# Reading a minibinder's interface with VapC

A methionine, flexible and oily, sits between small alanines and acidic side chains on one face of ribonuclease VapC from Actinomycetes. That face is the target of a 68-residue minibinder.

Target sequence: MIVCDTGPLVAAALAEDDHHHACVELFTGLHLAGRALLVPPTVVAEVGYLLAREAGAAVEAMFLDSIADGDFRVADLLPDDYRRAADLVRRYRDLPLGTTDATVIALTERLGLTEVATLDRRHFAVVRPQHVDGLVLLP

Starting binder: QYEPLDDSPAWLFFLIVKLARAYNENHPSPEGTAEVRRQIKELYDMAANGHSAKEVVKKFQEFLAAAQ

Every structure and binding effect here comes from a prediction model, so treat each as a plausible guess rather than a measurement. Each step mutates the reference, the best binder so far, and is compared with it.

## The hydrophobic patch and the loop beside it

What does F13D do in the binder's first helix?

Prediction: Computed affinity falls sharply. The phenylalanine rests against target A12, A13, V24, F27 and F72, whereas the aspartate variant cannot be placed with confidence. Burying a charge among these nonpolar groups is probably costly.

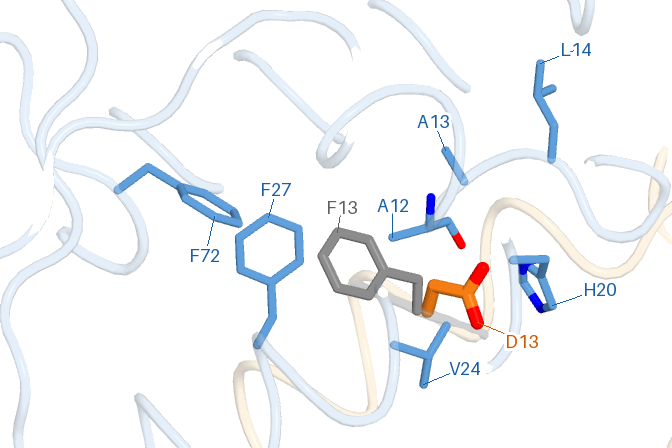
F13D, with the old side chain gray, the new one orange, and target residues including A12, F27 and F72 blue. Dashes in these pictures mark polar contacts in a single prediction; the text goes by what most predictions agree on, which may be fewer bonds.

What about A10N in the preceding loop, with V17H in the helix?

Prediction: The pair is predicted to bind more tightly and becomes the reference. Where alanine only grazes the target, asparagine meets its L14 and A55 and hydrogen bonds to its A15 backbone. Histidine keeps valine's contacts with target H31 and D71 and adds F72. This step alone cannot divide the credit.

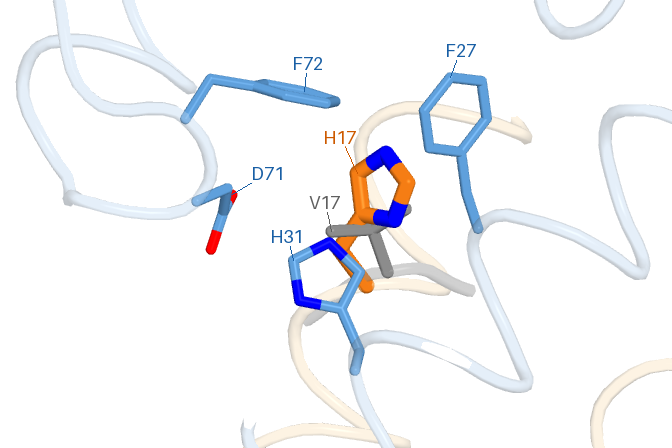
V17H beside target F27, H31, D71 and F72.

How do F14V and R21K, both in the first helix, fare?

Prediction: They are expected to destabilize the complex greatly. Of phenylalanine's target partners, A13, L51, V59, M62 and F63, valine retains only the methionine. Lysine preserves arginine's salt bridge to target D71 but loses the hydrogen bond to the D69 backbone. Either loss could matter.

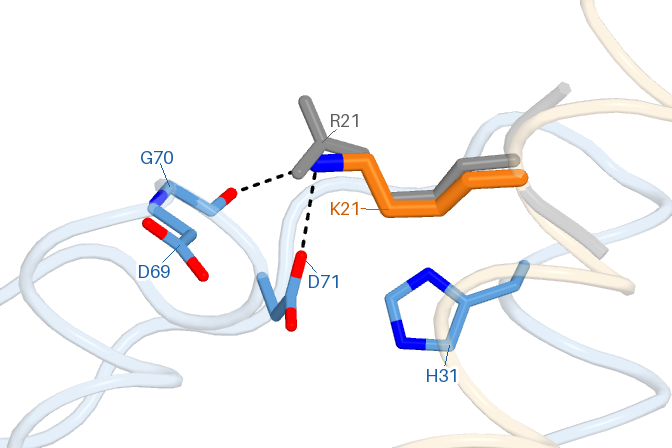
R21K near target H31, D69, G70 and D71.

What happens with N10L alone?

Prediction: Modelled affinity drops steeply. Leucine still touches target L14 and A55, but its side chain cannot hydrogen bond to the A15 backbone, which suggests that this bond is much of asparagine's value.

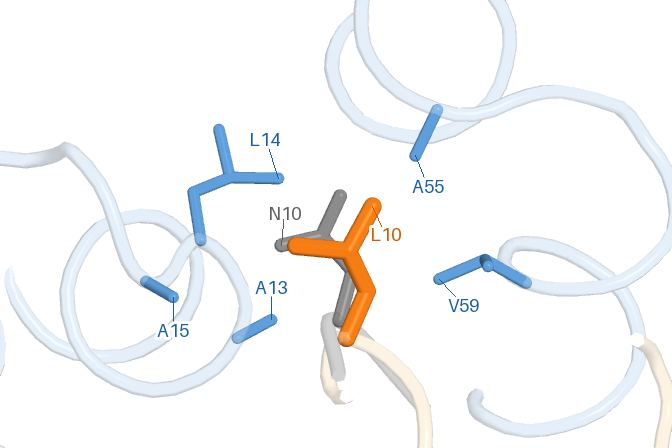
N10L among target L14, A15 and A55.

And L5K, earlier in the loop?

Prediction: Computed affinity is about unchanged, so the reference stays. Leucine leans on target V59 while lysine finds no lasting partner, so that contact seems dispensable.

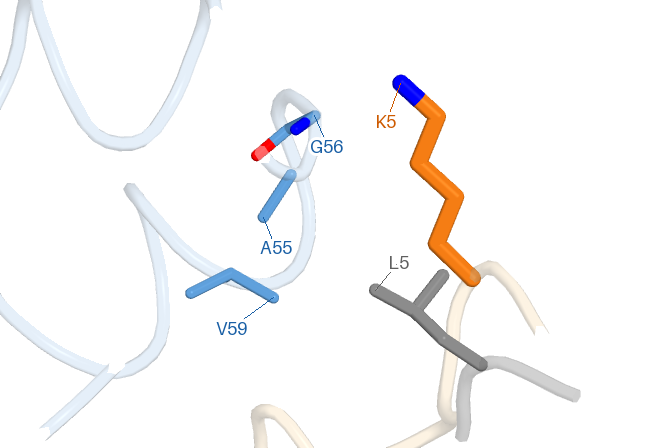
L5K with target A55, G56 and V59.

## Along the first helix and out to the edges

What follows from K18L with R21A?

Prediction: This variant is predicted to bind far more weakly. Binder K18 forms salt bridges with target D69 and D71, while binder R21 pairs with D71 and hydrogen bonds to the D69 and G70 backbone. Neither replacement holds a contact, probably leaving this acidic edge without a complementary charge.

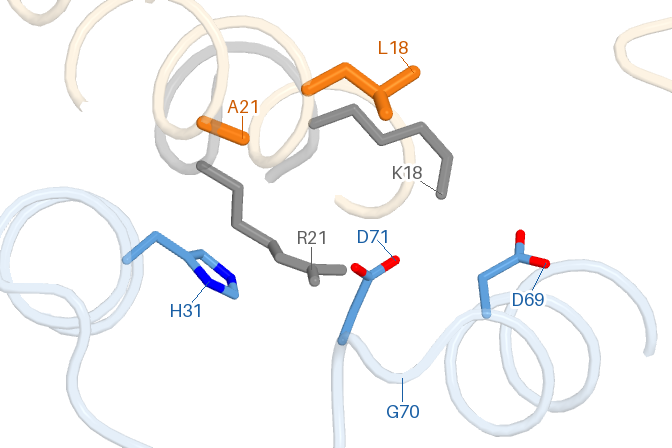
K18L and R21A facing target D69, G70 and D71.

How does the helix respond to F13P with F14H?

Prediction: Expected affinity falls. Proline exchanges the hydrophobic patch for target H20. Histidine stays against target M62 and hydrogen bonds to its backbone and to S66, but loses the other nonpolar partners. The new bonds apparently do not repay the lost packing.

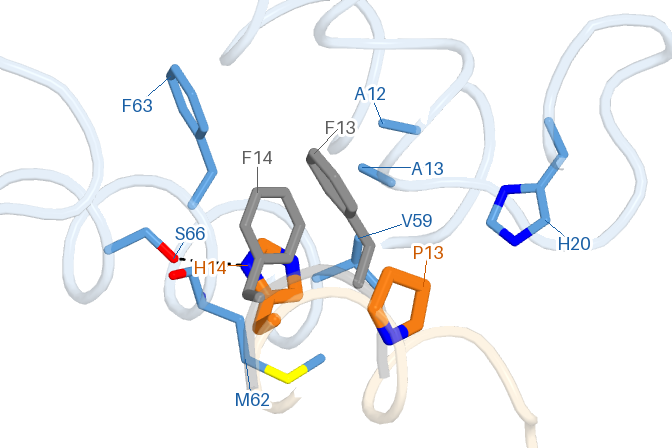
F13P and F14H with target H20, M62, F63 and S66.

What of P4D in the loop and V36A in the second helix?

Prediction: Together they are predicted to stabilize the complex, and both join the reference. Proline has no persistent contact, and aspartate just brushes target A58. Alanine has less contact with target L32 than valine does. These contacts do not explain the gain.

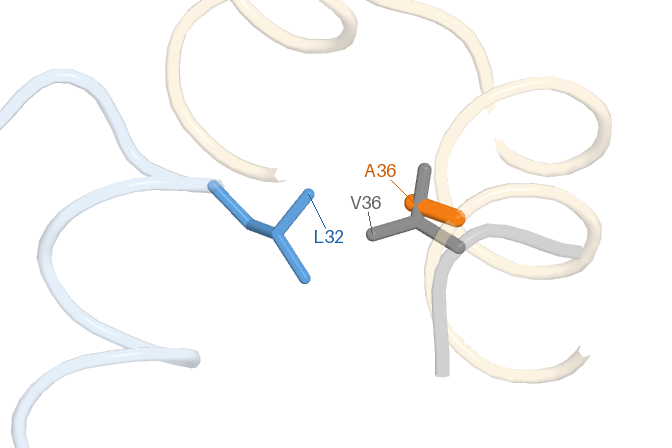
V36A next to target L32.

## The aromatic pair and the amino terminus

What comes of Y2N with F13L?

Prediction: The binder is expected to bind more weakly. Its loop loses tyrosine's contact with target M62, and leucine reaches target A12 and A13 but no longer F27 or F72. Greasiness alone may be insufficient at position 13, though Y2N could share the blame.

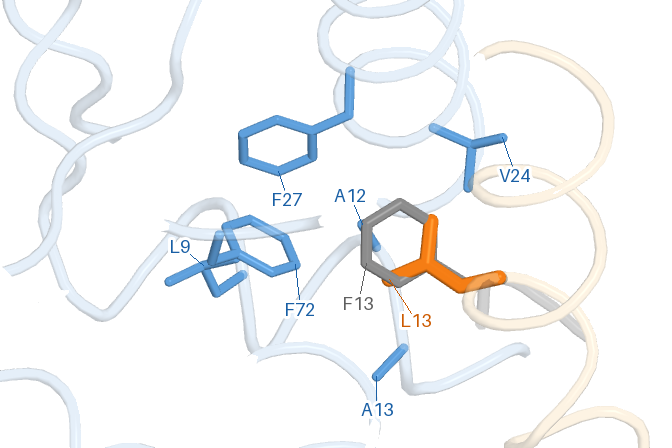
F13L among target A12, A13, F27 and F72.

How about N10D with L15I?

Prediction: Modelled affinity holds level, and neither mutation is kept. Aspartate reproduces asparagine's contacts, including the hydrogen bond to the target's A15 backbone. At helix position 15, leucine and isoleucine alike only skim target M62.

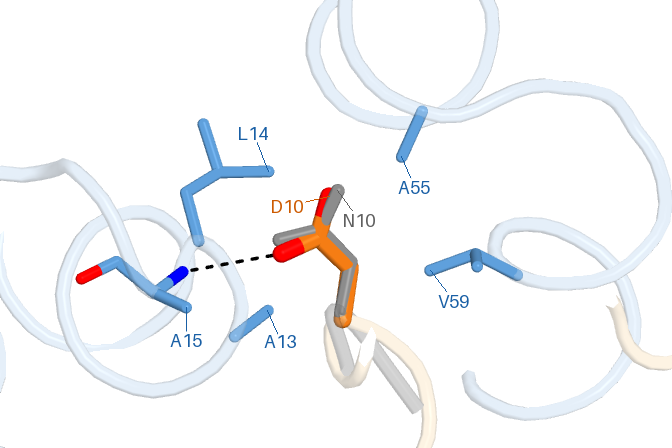
N10D beside target L14, A15 and A55.

What do Q1H and F14Y change?

Prediction: Computed binding is much the same, and the reference stands. The terminal residue hardly reaches target D65 either way. Tyrosine loses target L51 but keeps A13, M62 and F63, so a similar ring seems to do a similar job.

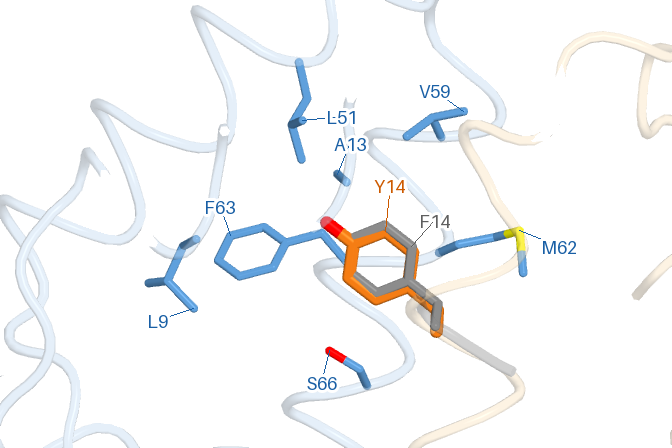
F14Y with target A13, L51, M62 and F63.

And F14S combined with R37D in the second helix?

Prediction: Expected affinity plunges. Serine retains only target M62. Aspartate gives up arginine's salt bridge to target E25, substituting a like charge. Lost packing and lost charge pairing may both contribute.

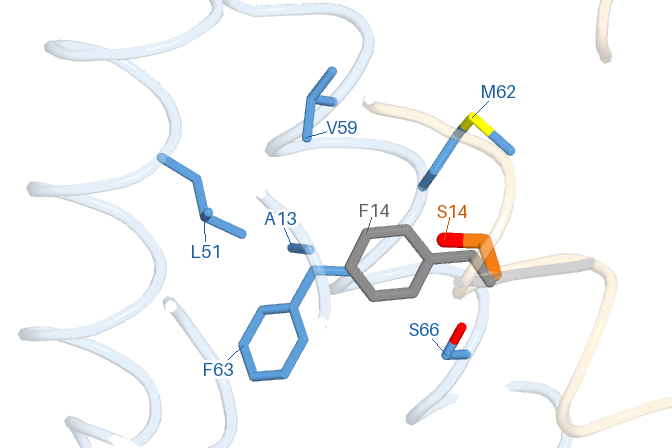
F14S near target A13, L51, M62 and F63.

What does F13P do by itself?

Prediction: It is predicted to destabilize the complex. Proline touches target A12 and V24 but misses A13, F27 and F72. It also lacks the backbone amide hydrogen used in helices, so both reach and backbone chemistry may be involved.

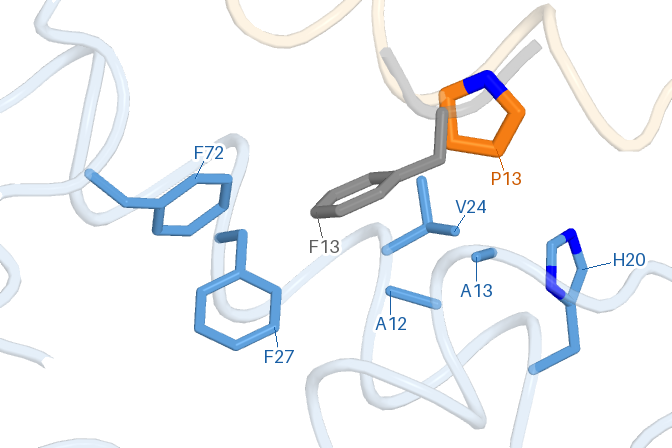
F13P with target A12, V24, F27 and F72.

## Around the rim and back to the centre

How do Q1M and Y44R fare?

Prediction: Modelled affinity barely moves, and the reference is retained. Methionine loses a faint contact with target D65. In the second helix, tyrosine's hydrogen bond to target H20 and contact with V24 give way to an arginine hydrogen bond to target H21, perhaps a fair exchange.

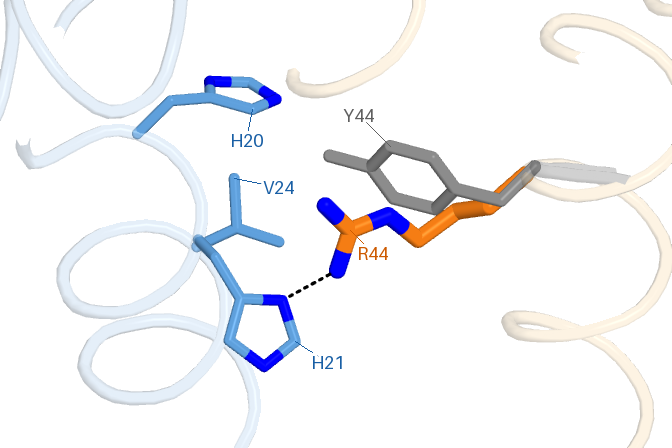
Y44R beside target H20, H21 and V24.

What happens when H17V restores the starting residue?

Prediction: Computed affinity rises, making this the reference. Valine keeps target H31, D71 and F72 as neighbours without histidine's hydrogen bond to D71, and binder I16 regains target V24. A compact nonpolar group may simply fit better. This also suggests that A10N drove the earlier paired gain.

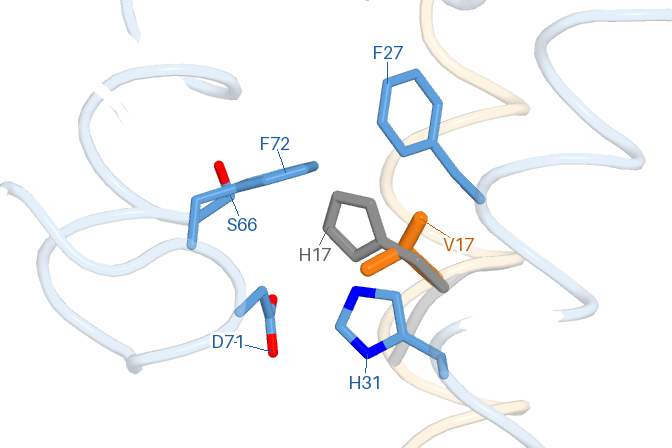
H17V among target H31, D71 and F72.

What about N10H with Y44Q?

Prediction: Expected binding is similar, so neither is carried forward. Histidine maintains the hydrogen bond to the target's A15 backbone and adds packing with A15 and V59. Glutamine loses the bond to target H20 and scarcely meets V24, again suggesting latitude at position 44.

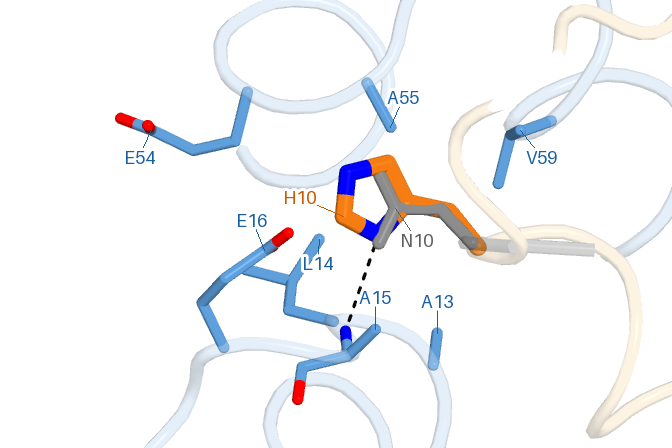
N10H with target L14, A15, A55 and V59.

What results from F13V with F14H?

Prediction: The pair is predicted to bind more weakly. Valine holds target A12, A13 and V24 but falls short of F27 and F72. Histidine keeps target M62 and F63 but loses A13. Reduced hydrophobic coverage is a likely cause.

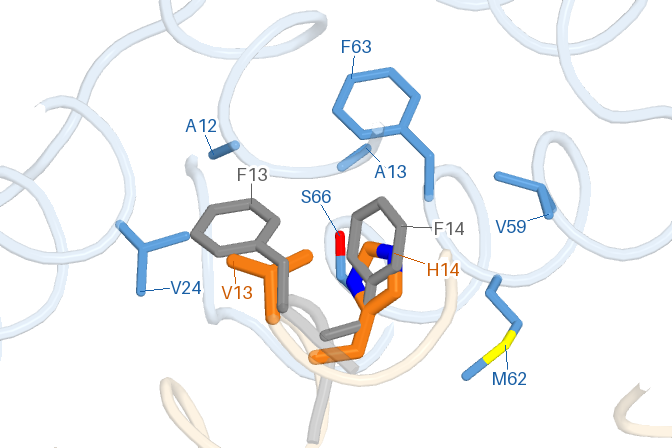
F13V and F14H near target A12, A13, V24, M62 and F63.

How does the loop take L5M?

Prediction: Computed affinity is essentially steady, and the reference remains. Leucine here lies against target M62, whereas the new side chain makes no consistent contact. As with lysine, little seems to depend on it.

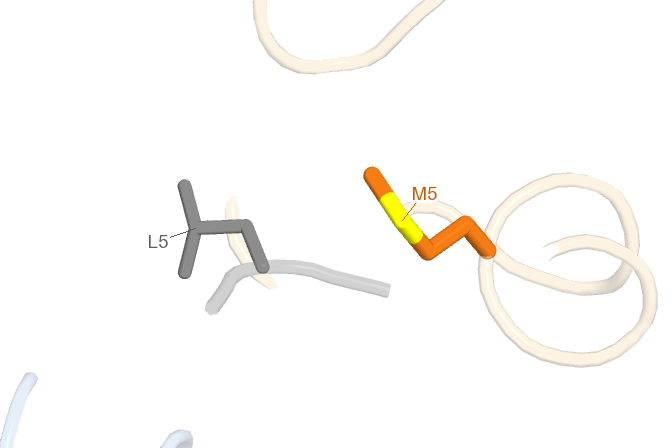
L5M, with the old binder laid onto the new pose and no target residue close enough to draw.

What do N10S and F14V do together?

Prediction: They are expected to destabilize the complex severely. Serine loses the hydrogen bond to the target's A15 backbone and makes only glancing contacts. Valine keeps target M62 but abandons A13 and F63. Both losses echo earlier steps, though their shares cannot be separated.

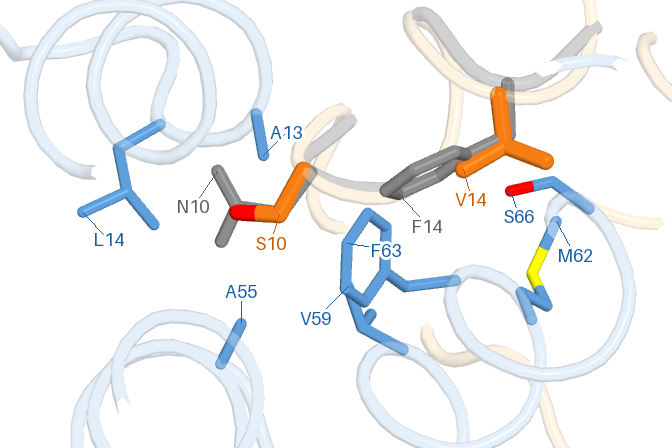
N10S and F14V with target A13, L14, A55, M62 and F63.

## The whole interface

The best design carries P4D, A10N and V36A, with valine back at position 17. Its interface is modelled confidently, and it is predicted to bind far more tightly than the start.

Final binder: QYEDLDDSPNWLFFLIVKLARAYNENHPSPEGTAEARRQIKELYDMAANGHSAKEVVKKFQEFLAAAQ

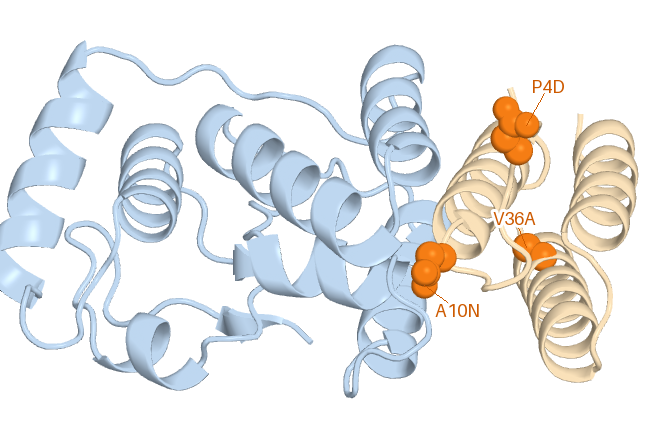
The final complex, with the target pale blue, the binder pale orange and side chains that differ from the start as orange spheres.

The predictions favor aromatic rings at binder positions 13 and 14: phenylalanine at 13 to reach target F27 and F72, and phenylalanine or tyrosine at 14 to span target A13, M62 and F63. Position 10 suits a side chain that hydrogen bonds to the target's A15 backbone, as asparagine, aspartate and histidine do. Valine is preferred to histidine at 17, and binder K18 and R21 together complement target D69 and D71. P4D and V36A are favored as a pair for unclear reasons, while positions 1, 5, 15 and 44 tolerate the substitutions tried.

The clearest things to avoid are aspartate or proline at 13 and leucine at 10. Paired mutations also argue against shrinking either aromatic residue or removing both positive charges that face the target's acidic edge.